Target, a ubiquitin-like domain-containing protein from Chlamydomonadales: MDEGESINVRFRHAAGDLGPFAFSEASSVQVLKDKVFAEWPKDGLWSKEPPSQPADVRLIISGKFLDSAKQLKEYKRDMGEVKPDTVVTMLVHIRPQPAPTKQQGTQTPQKQEQKGCGCIIC

Starting binder, a nanobody (VHH): QVQLQESGGGLVQPGGSLRLSCAASGSISSMYLVGWYRQPPGKQREWVATIFNYGTLLYADSVKGRFAISRDNAKNTVYLQMNDLKPEDTAVYYCNALEGSDSSWGQGTQVTVSS

Computed backbone of the complex, before any changes:
């Protein structure tokens, strides 16, 4: 049977908690990051530093960042005793965004210009 | 790798207070985060509190309102002020620093809450 295949995870951020959500233990960490990004609220404290893409979401358990390519079950030793009703807490860190340096080109469709950088290199 | 050393543990009565210190050999302002964990007797290590390099603070539910994490970048030290201590707070307390993918742990300091 499939006992132990699902893990309930709560994601803790300064703005509040997300979840808990259930994940297969075979889910990649990327699936967790995608869920956090998709569920990120758009108001209140959540809007102060939102992720711009799933890759901005960093998850932490037991003092380490989770590797996006690994499966959740590879971190089971870091979760403590996980029973079917256990909720595992992961911390969420959102990568800081670069300072906004957008050059507002005069052209609507593209882009010439390049001043400075479309926010990439200084 | 940064080296971490905890201090400030000891024996305290229920309802008492202690302040733990975590001294770092390198600059803690360059770490993504510094956190406190604890290992109660016979149990696995559990998360207590974290301070991020941007000043954000997070706490486990069991310690919210009783514990406060803070840091002093000039002294390269992170503190855990523990108030209203209870017997279930008895544990070895460890600090942890995360820089990139490197995780550094201190050796721990014993806190015992007993009447």
């Amino acid at each position: 049977m499939d006992e132990g295949e699902s893990i309930n995870v709560r994601f803790r951020h300064a703005a509040g908690d997300l979840g808990p959500f259930a994940f297969s233990e075979a889910s990649s960490v990327q699936v967790l990051k995608d869920k956090v990004f998709a569920e990120w609220p758009k108001d209140g404290l959540w809007s102060k530093e939102p992720p711009s893409q799933p890759a901005d979401v960093r998850l932490i358990i037991s003092g380490k960042f989770l590797d996006s390519a690994k499966q959740l079950k590879e971190y089971k030793r870091d979760m403590g005793e996980v029973k079917p009703d256990t909720v595992v807490t992961m911390l969420v860190h959102i990568r800081p965004q670069p300072a906004p340096t957008k050059q507002q080109g005069t052209q609507t469709p593209q882009k010439q210009e390049q001043k400075g950088c479309g926010c990439i290199i200084c | 790798q940064v080296q971490l050393q905890e201090s400030g543990g000891g024996l305290v009565q229920p309802g008492g207070s202690l302040r733990l210190s975590c001294a770092a050999s390198g600059s803690i302002s360059s770490m993504y985060l510094v956190g406190w964990y604890r290992q109660p007797p016979g149990k696995q290590r559990e998360w207590v509190a974290t301070i991020f390099n941007y000043g954000t603070l997070l706490y486990a539910d069991s310690v919210k309102g009783r514990f406060a994490i803070s840091r002093d970048n000039a002294k390269n030290t992170v503190y855990l002020q523990m108030n209203d201590l209870k017997p279930e707070d008895t544990a070895v307390y460890y600090c942890n620093a995360l820089e990139g993918s490197d995780s550094s742990w201190g050796q721990g300091t014993q806190v015992t809450v007993s009447s």

The site lies across the target's strands and neighboring loops. The strands present hydrophobic Ile60 and Leu91 alongside Arg12 and His93, while one loop supplies Ser62, Gly63, Lys64 and Phe65. The nanobody meets this surface with its framework as well as its variable loops, the CDRs. Numbering is sequential along each chain and follows no antibody scheme.

Each design makes one swap in the parent, meaning the best binder so far. All structures and changes in binding are computed, and none has been checked by measurement.

## Design 1: Leu58Phe

Binder Leu58, in CDR2, rests against target Arg12, His13, Ala14 and Leu91. Engineered into the parent, Leu58Phe is predicted to loosen binding. Phenylalanine keeps the same neighbors, and binder Tyr32 even gains a hydrogen bond to target His93, so the contacts do not explain the loss. Leucine stays.

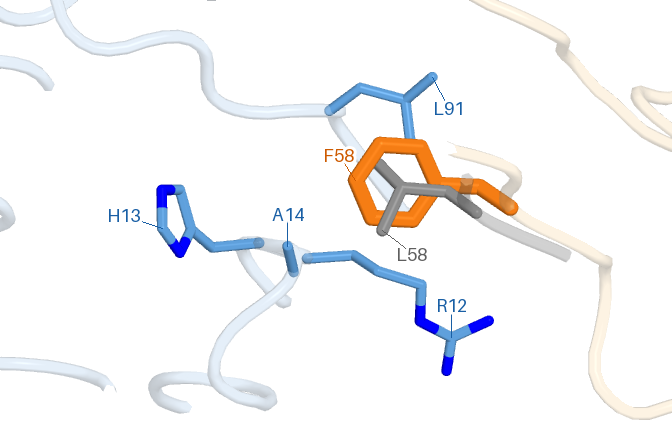
Leu58Phe, with the old side chain in gray, the new one in orange, and target Arg12, His13, Ala14 and Leu91 in blue. The close-ups each come from a single predicted structure, whose polar contacts are dashed; the text follows the consensus of the predictions, so the two can differ.

## Design 2: Leu98Val

In CDR3, binder Leu98 lies along the target loop at Gly63, Lys64 and Phe65. What is modeled here is Leu98Val, and it appears to impair binding severely. No reliable bound arrangement emerges. Valine is also hydrophobic, but it is shorter and may not span the loop. The parent is unchanged.

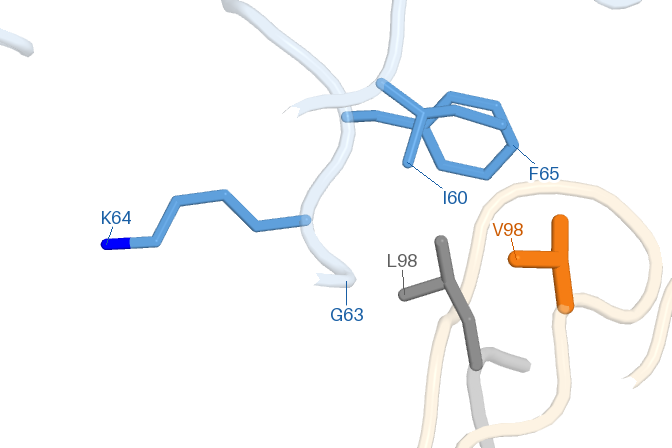
Leu98Val beside target Ile60, Gly63, Lys64 and Phe65.

## Design 3: Ser103Pro

Binder Ser103, also in CDR3, hydrogen bonds to the backbone of target Gly63. The Ser103Pro variant's affinity is estimated to be higher than the parent's, and it becomes the new parent.

Proline trades that bond for packing against target Gly63 and Lys64. Elsewhere, binder Leu33 reaches target Gly63 and binder Asn96 bonds to the backbone of target Ser62, while binder Thr56 leaves target Ala14. The compact ring may help seat CDR3 against the target loop.

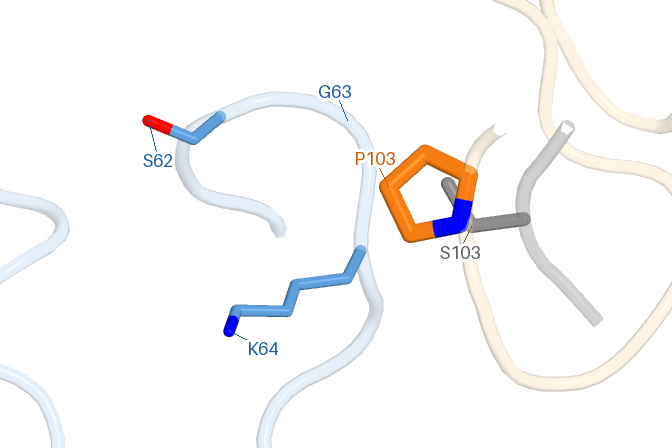
Ser103Pro with target Ser62, Gly63 and Lys64.

## Design 4: Asn96Pro

Binder Asn96, at the base of CDR3, now hydrogen bonds to the backbone of target Ser62. With Asn96Pro on the binder, predicted affinity falls sharply relative to the parent. The complex cannot be modeled with confidence. Proline lacks asparagine's amide and constrains the backbone, and either difference could be responsible. Asparagine is kept.

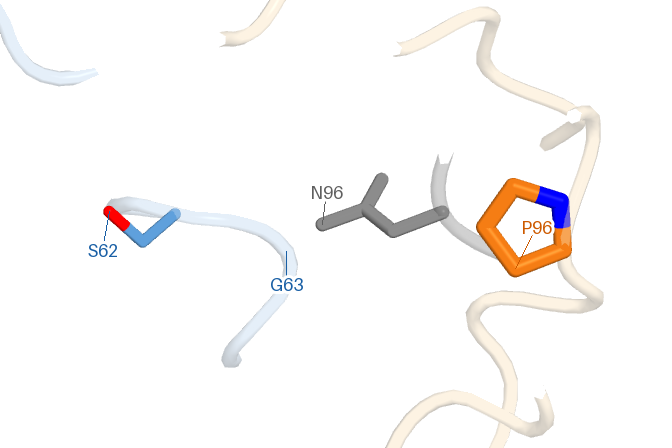
Asn96Pro near target Ser62 and Gly63.

## Design 5: Leu58Val

In this parent, binder Leu58 touches target His13, Ala14 and Leu91. Versus the parent, Leu58Val is predicted to be the weaker binder, and it is dropped.

Valine retains those partners, and binder Tyr54 gains contact with target Pro96. However, hydrogen bonds from binder Tyr54 to target His93 and binder Asn96 to target Ser62 disappear, as does binder Leu33's contact with target Gly63. A shorter side chain may make the whole interface settle differently.

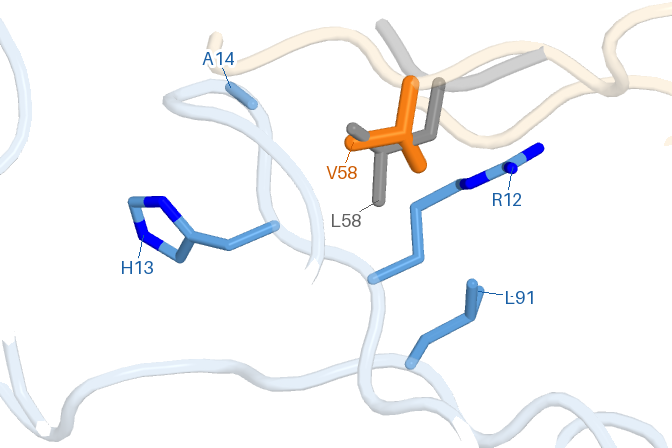
Leu58Val among target Arg12, His13, Ala14 and Leu91.

## Design 6: Tyr54Ser

Binder Tyr54, in CDR2, leans on target His93 and hydrogen bonds to it. Built into the parent, Tyr54Ser is expected to tighten binding, and the swap is carried forward. Serine makes no lasting contact with the target, so the contacts offer no explanation. Perhaps accommodating the bulky ring costs more than its interactions return.

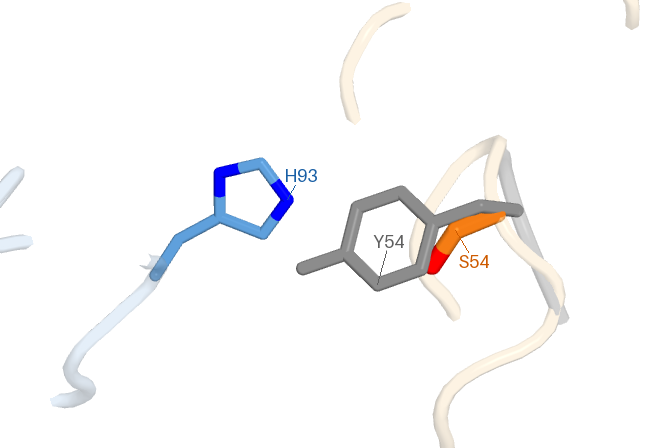
Tyr54Ser with target His93.

## Design 7: Thr50Phe

Binder Thr50, in CDR2, sits against target Leu91. The swap modeled this time is Thr50Phe, and it appears to weaken binding greatly. The nanobody finds no convincing placement on the target. An aromatic ring suits a leucine neighbor chemically, but there is probably too little room for one. Threonine remains.

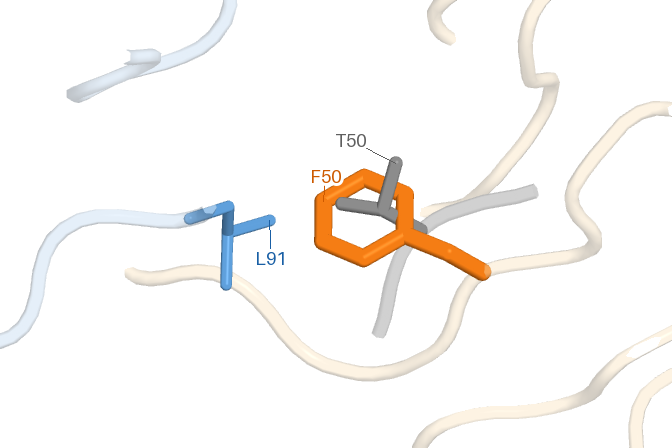
Thr50Phe next to target Leu91.

## Design 8: Thr50Leu

Leucine now replaces the same binder threonine facing target Leu91. The Thr50Leu variant's affinity is estimated to be far below the parent's, and it is set aside. Again there is no trustworthy bound structure. Both replacements are larger than threonine and lack its hydroxyl, so crowding and lost polarity are both plausible causes.

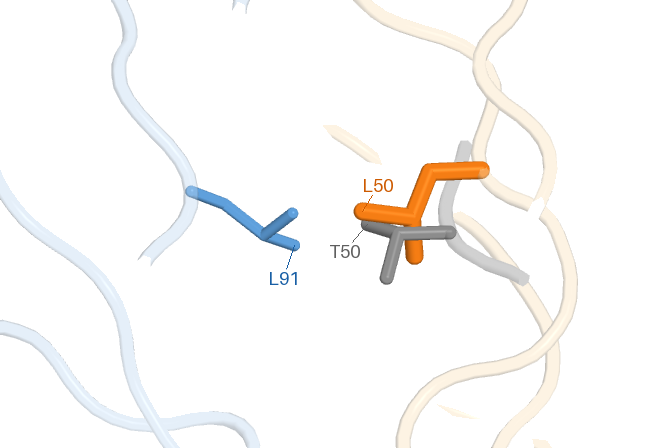
Thr50Leu next to target Leu91.

## Design 9: Leu58Lys

This swap puts a positive charge where binder Leu58 meets target His13, Ala14 and Leu91. With Leu58Lys, computed affinity drops far below the parent's, and the binding geometry is uncertain. Lysine would likely be uncomfortable beside hydrophobic Leu91 and near positively charged Arg12 of the target. The parent stands.

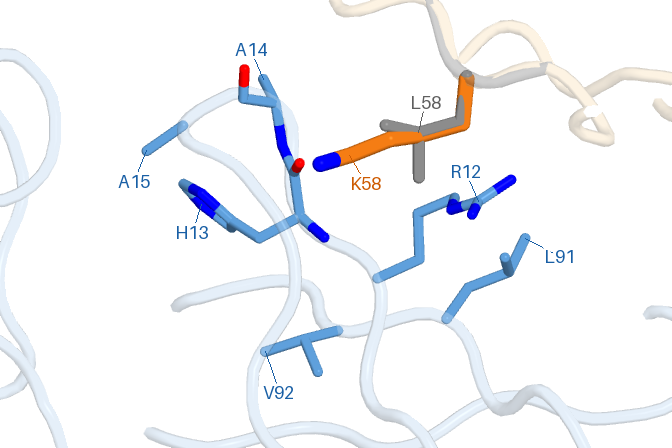
Leu58Lys laid onto the parent's pose, with target Arg12, His13, Ala14, Ala15, Leu91 and Val92.

## Design 10: Leu98Pro

Binder Leu98 currently contacts target Lys64 and Phe65. Compared with the parent, Leu98Pro is expected to be much the weaker binder, and it is not kept.

Proline touches target Gly63 and Phe65, and the nanobody shifts. Binder Tyr32 gains contacts with target Arg58 and His93, including a hydrogen bond to the histidine, but binder Asn96 loses its bond to target Ser62. Proline's short reach and restricted backbone probably spoil the fit of CDR3.

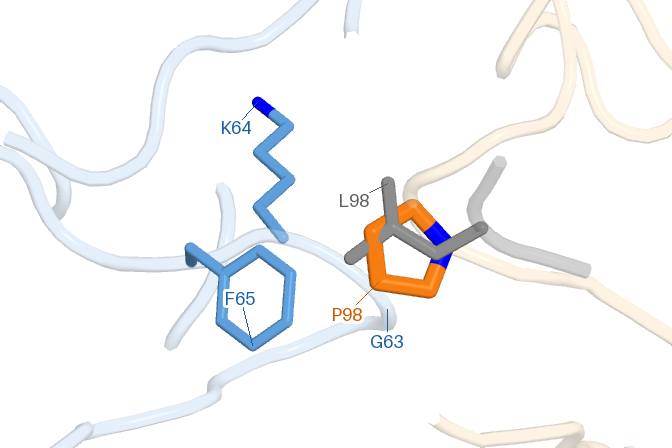
Leu98Pro beside target Gly63, Lys64 and Phe65.

## Design 11: Phe52Leu

The ring of binder Phe52, in CDR2, bridges target Ile60 and His93. Introduced into the parent, Phe52Leu is predicted to loosen binding. Leucine loses the isoleucine and only grazes the histidine, which suggests that covering both takes a broad aromatic surface. Phenylalanine stays.

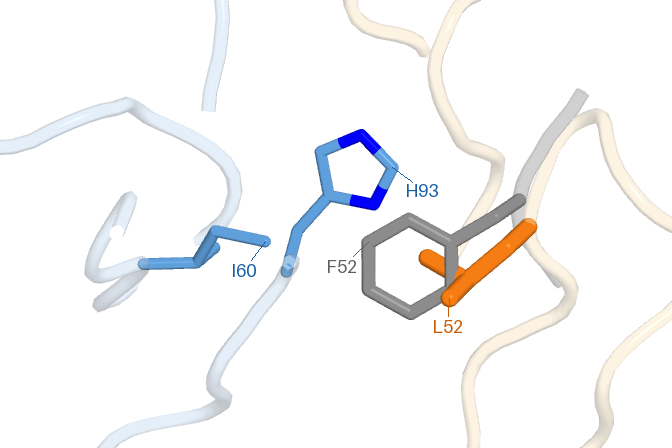
Phe52Leu with target Ile60 and His93.

## Design 12: Leu58Phe

This swap returns in a parent carrying Ser54 and Pro103, where binder Leu58 touches target His13, Ala14 and Leu91. Modeled in this setting, Leu58Phe appears to impair binding, and leucine is retained.

The ring keeps those contacts and adds target Arg12, while binder Trp47 exchanges that arginine for target Thr89. Binder Asp61 gains a salt bridge to target Arg10, and binder Gln44 loses a hydrogen bond to the backbone of target Glu81. The larger ring may disturb how the neighboring framework sits.

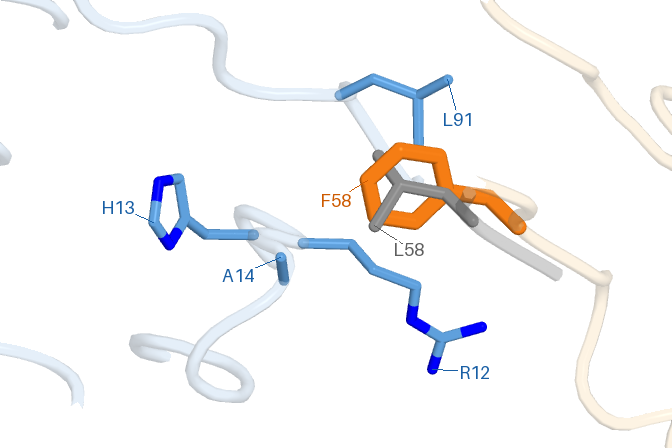
Leu58Phe among target Arg12, His13, Ala14 and Leu91.

## Design 13: Pro103Tyr

Binder Pro103 nestles against target Gly63 and Lys64. The Pro103Tyr variant's affinity is estimated to be much lower than the parent's, so the swap is discarded. There is no dependable complex to inspect, but tyrosine is plausibly too large for a position so close to the target's backbone.

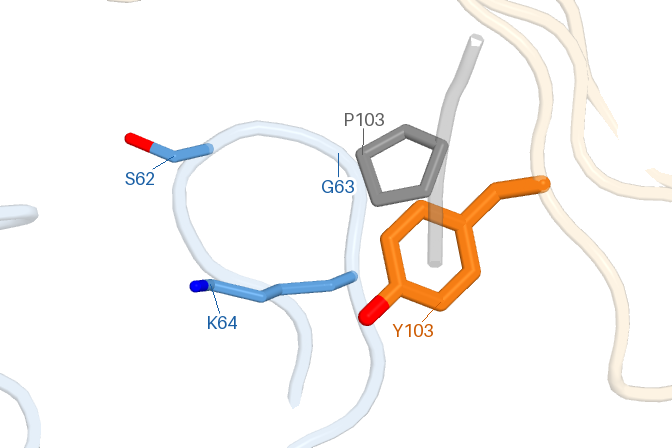
Pro103Tyr with target Ser62, Gly63 and Lys64.

## Design 14: Leu58Asn

Asparagine is a polar residue of roughly the same shape as binder Leu58, which covers target His13, Ala14 and Leu91. With Leu58Asn on the binder, predicted affinity decreases steeply, and the parent is kept.

Of those partners, only Leu91 remains. Binder Trp47 loses target Arg12 and binder Leu98 loses target Lys64, although binder Tyr32 reaches target His93 and binder Asp61 pairs with target Arg10. Together, the swaps at position 58 suggest that both leucine's shape and its hydrophobicity matter.

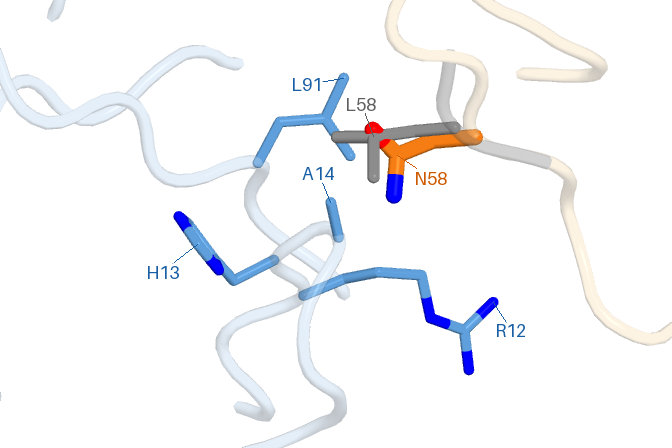
Leu58Asn among target Arg12, His13, Ala14 and Leu91.

## Design 15: Asn96Thr

Here another polar residue replaces binder Asn96, which bonds to the backbone of target Ser62. Versus the parent, Asn96Thr is computed to be the weaker binder. Threonine holds no persistent target contact, probably because its hydroxyl cannot reach as far as the amide. Asparagine stays.

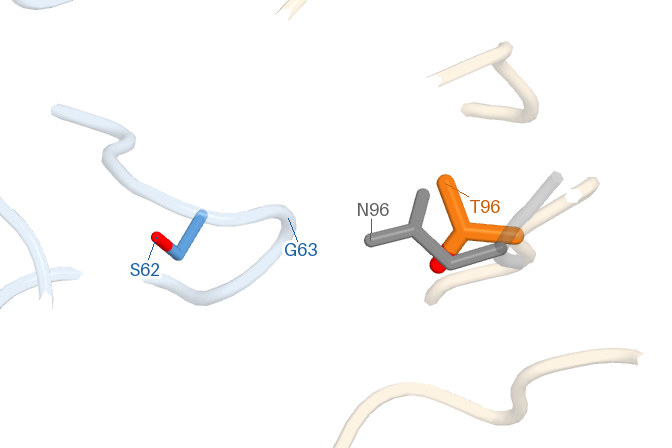
Asn96Thr near target Ser62 and Gly63.

## Design 16: Leu98Val

Valine is tried again at binder Leu98, which in this parent rests on target Lys64 and Phe65. Engineered into this background, Leu98Val is predicted to loosen binding greatly, and it is dropped. Valine touches only the phenylalanine. Like proline, it misses target Lys64, supporting the idea that this position needs leucine's length.

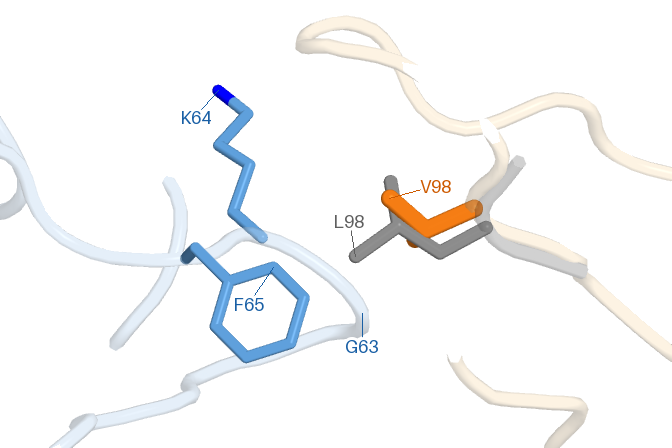
Leu98Val beside target Gly63, Lys64 and Phe65.

## Design 17: Pro103Thr

Binder Pro103 touches target Gly63 and Lys64 but cannot donate a hydrogen bond. What is modeled in this case is Pro103Thr, and it appears to enhance binding. This design becomes the parent.

Threonine both presses against target Gly63 and hydrogen bonds to its backbone, perhaps combining the advantages of proline and serine. Binder Tyr32 also gains packing and a hydrogen bond with target His93, while binder Leu58 loses target Ala14.

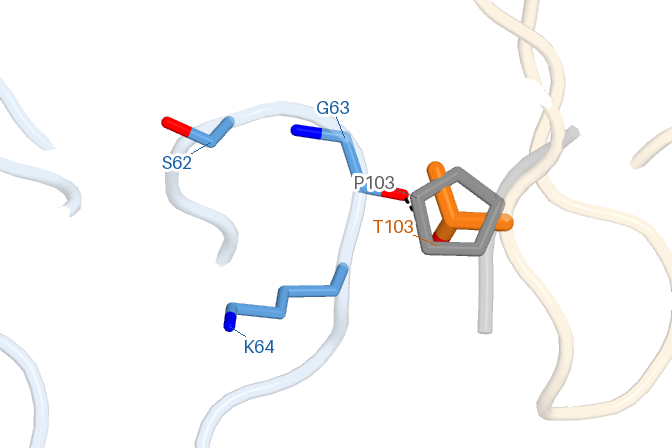
Pro103Thr with target Ser62, Gly63 and Lys64.

## Design 18: Asp102Glu

Binder Asp102, in CDR3, has no stable partner on the target. The Asp102Glu variant's affinity is estimated to be close to the parent's. Glutamate finds no partner either, so lengthening the side chain while keeping its charge presumably changes little. The parent keeps aspartate.

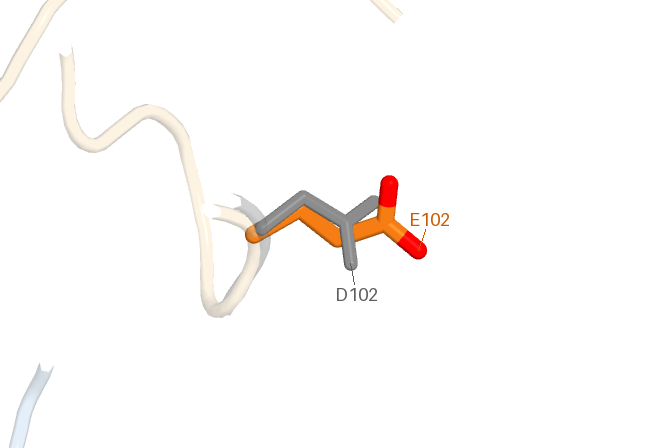
Asp102Glu, with no target residue near enough to draw.

## Design 19: Leu33Phe

Binder Leu33, in CDR1, lies against target Ile60. With Leu33Phe, modeled affinity falls far below the parent's, and leucine is kept.

The ring touches target Ile60, Gly63 and Phe65, but binder Tyr32 loses its packing and hydrogen bond with target His93, and binder Phe52 loses target Leu91. The added bulk seems to make its contacts at its neighbors' expense.

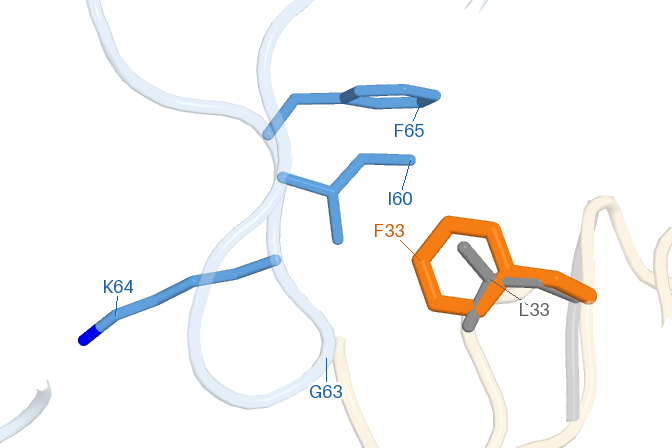
Leu33Phe with target Ile60, Gly63, Lys64 and Phe65.

## What this target wants

The best binder overall is design 17: QVQLQESGGGLVQPGGSLRLSCAASGSISSMYLVGWYRQPPGKQREWVATIFNSGTLLYADSVKGRFAISRDNAKNTVYLQMNDLKPEDTAVYYCNALEGSDTSWGQGTQVTVSS

It differs from the start by Tyr54Ser and Ser103Thr, the latter reached by way of proline, and is predicted to bind far more strongly.

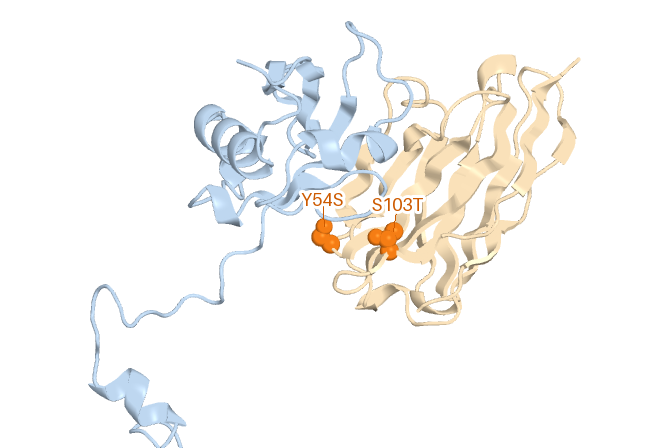
The final complex, with the target in pale blue, the binder in pale orange, and the side chains from Tyr54Ser and Ser103Thr as orange spheres.

Over the target's strands, the predictions favor closely fitted side chains: binder Leu33 on target Ile60, small Thr50 on target Leu91, and aromatic Phe52 across target Ile60, Leu91 and His93. At binder position 58, leucine is preferred to the shorter, aromatic, polar and charged alternatives tried. At position 54, serine is preferred to tyrosine despite making no lasting contact.

Along the target loop, they favor binder Leu98 for its hydrophobic reach, with Asn96 and compact Thr103 bonding to the backbone of target Ser62 and Gly63. Binder Tyr32 and the framework also take part, with Tyr37 on that loop and Trp47 and acidic Asp61 at target Arg12, though no swap tests these residues.

The predictions argue against large side chains replacing binder Leu33, Thr50 or Thr103, against shortening Phe52, Asn96 or Leu98, and against proline at 96 or 98. They favor side chains that fit the available space, even over those that touch more of the target.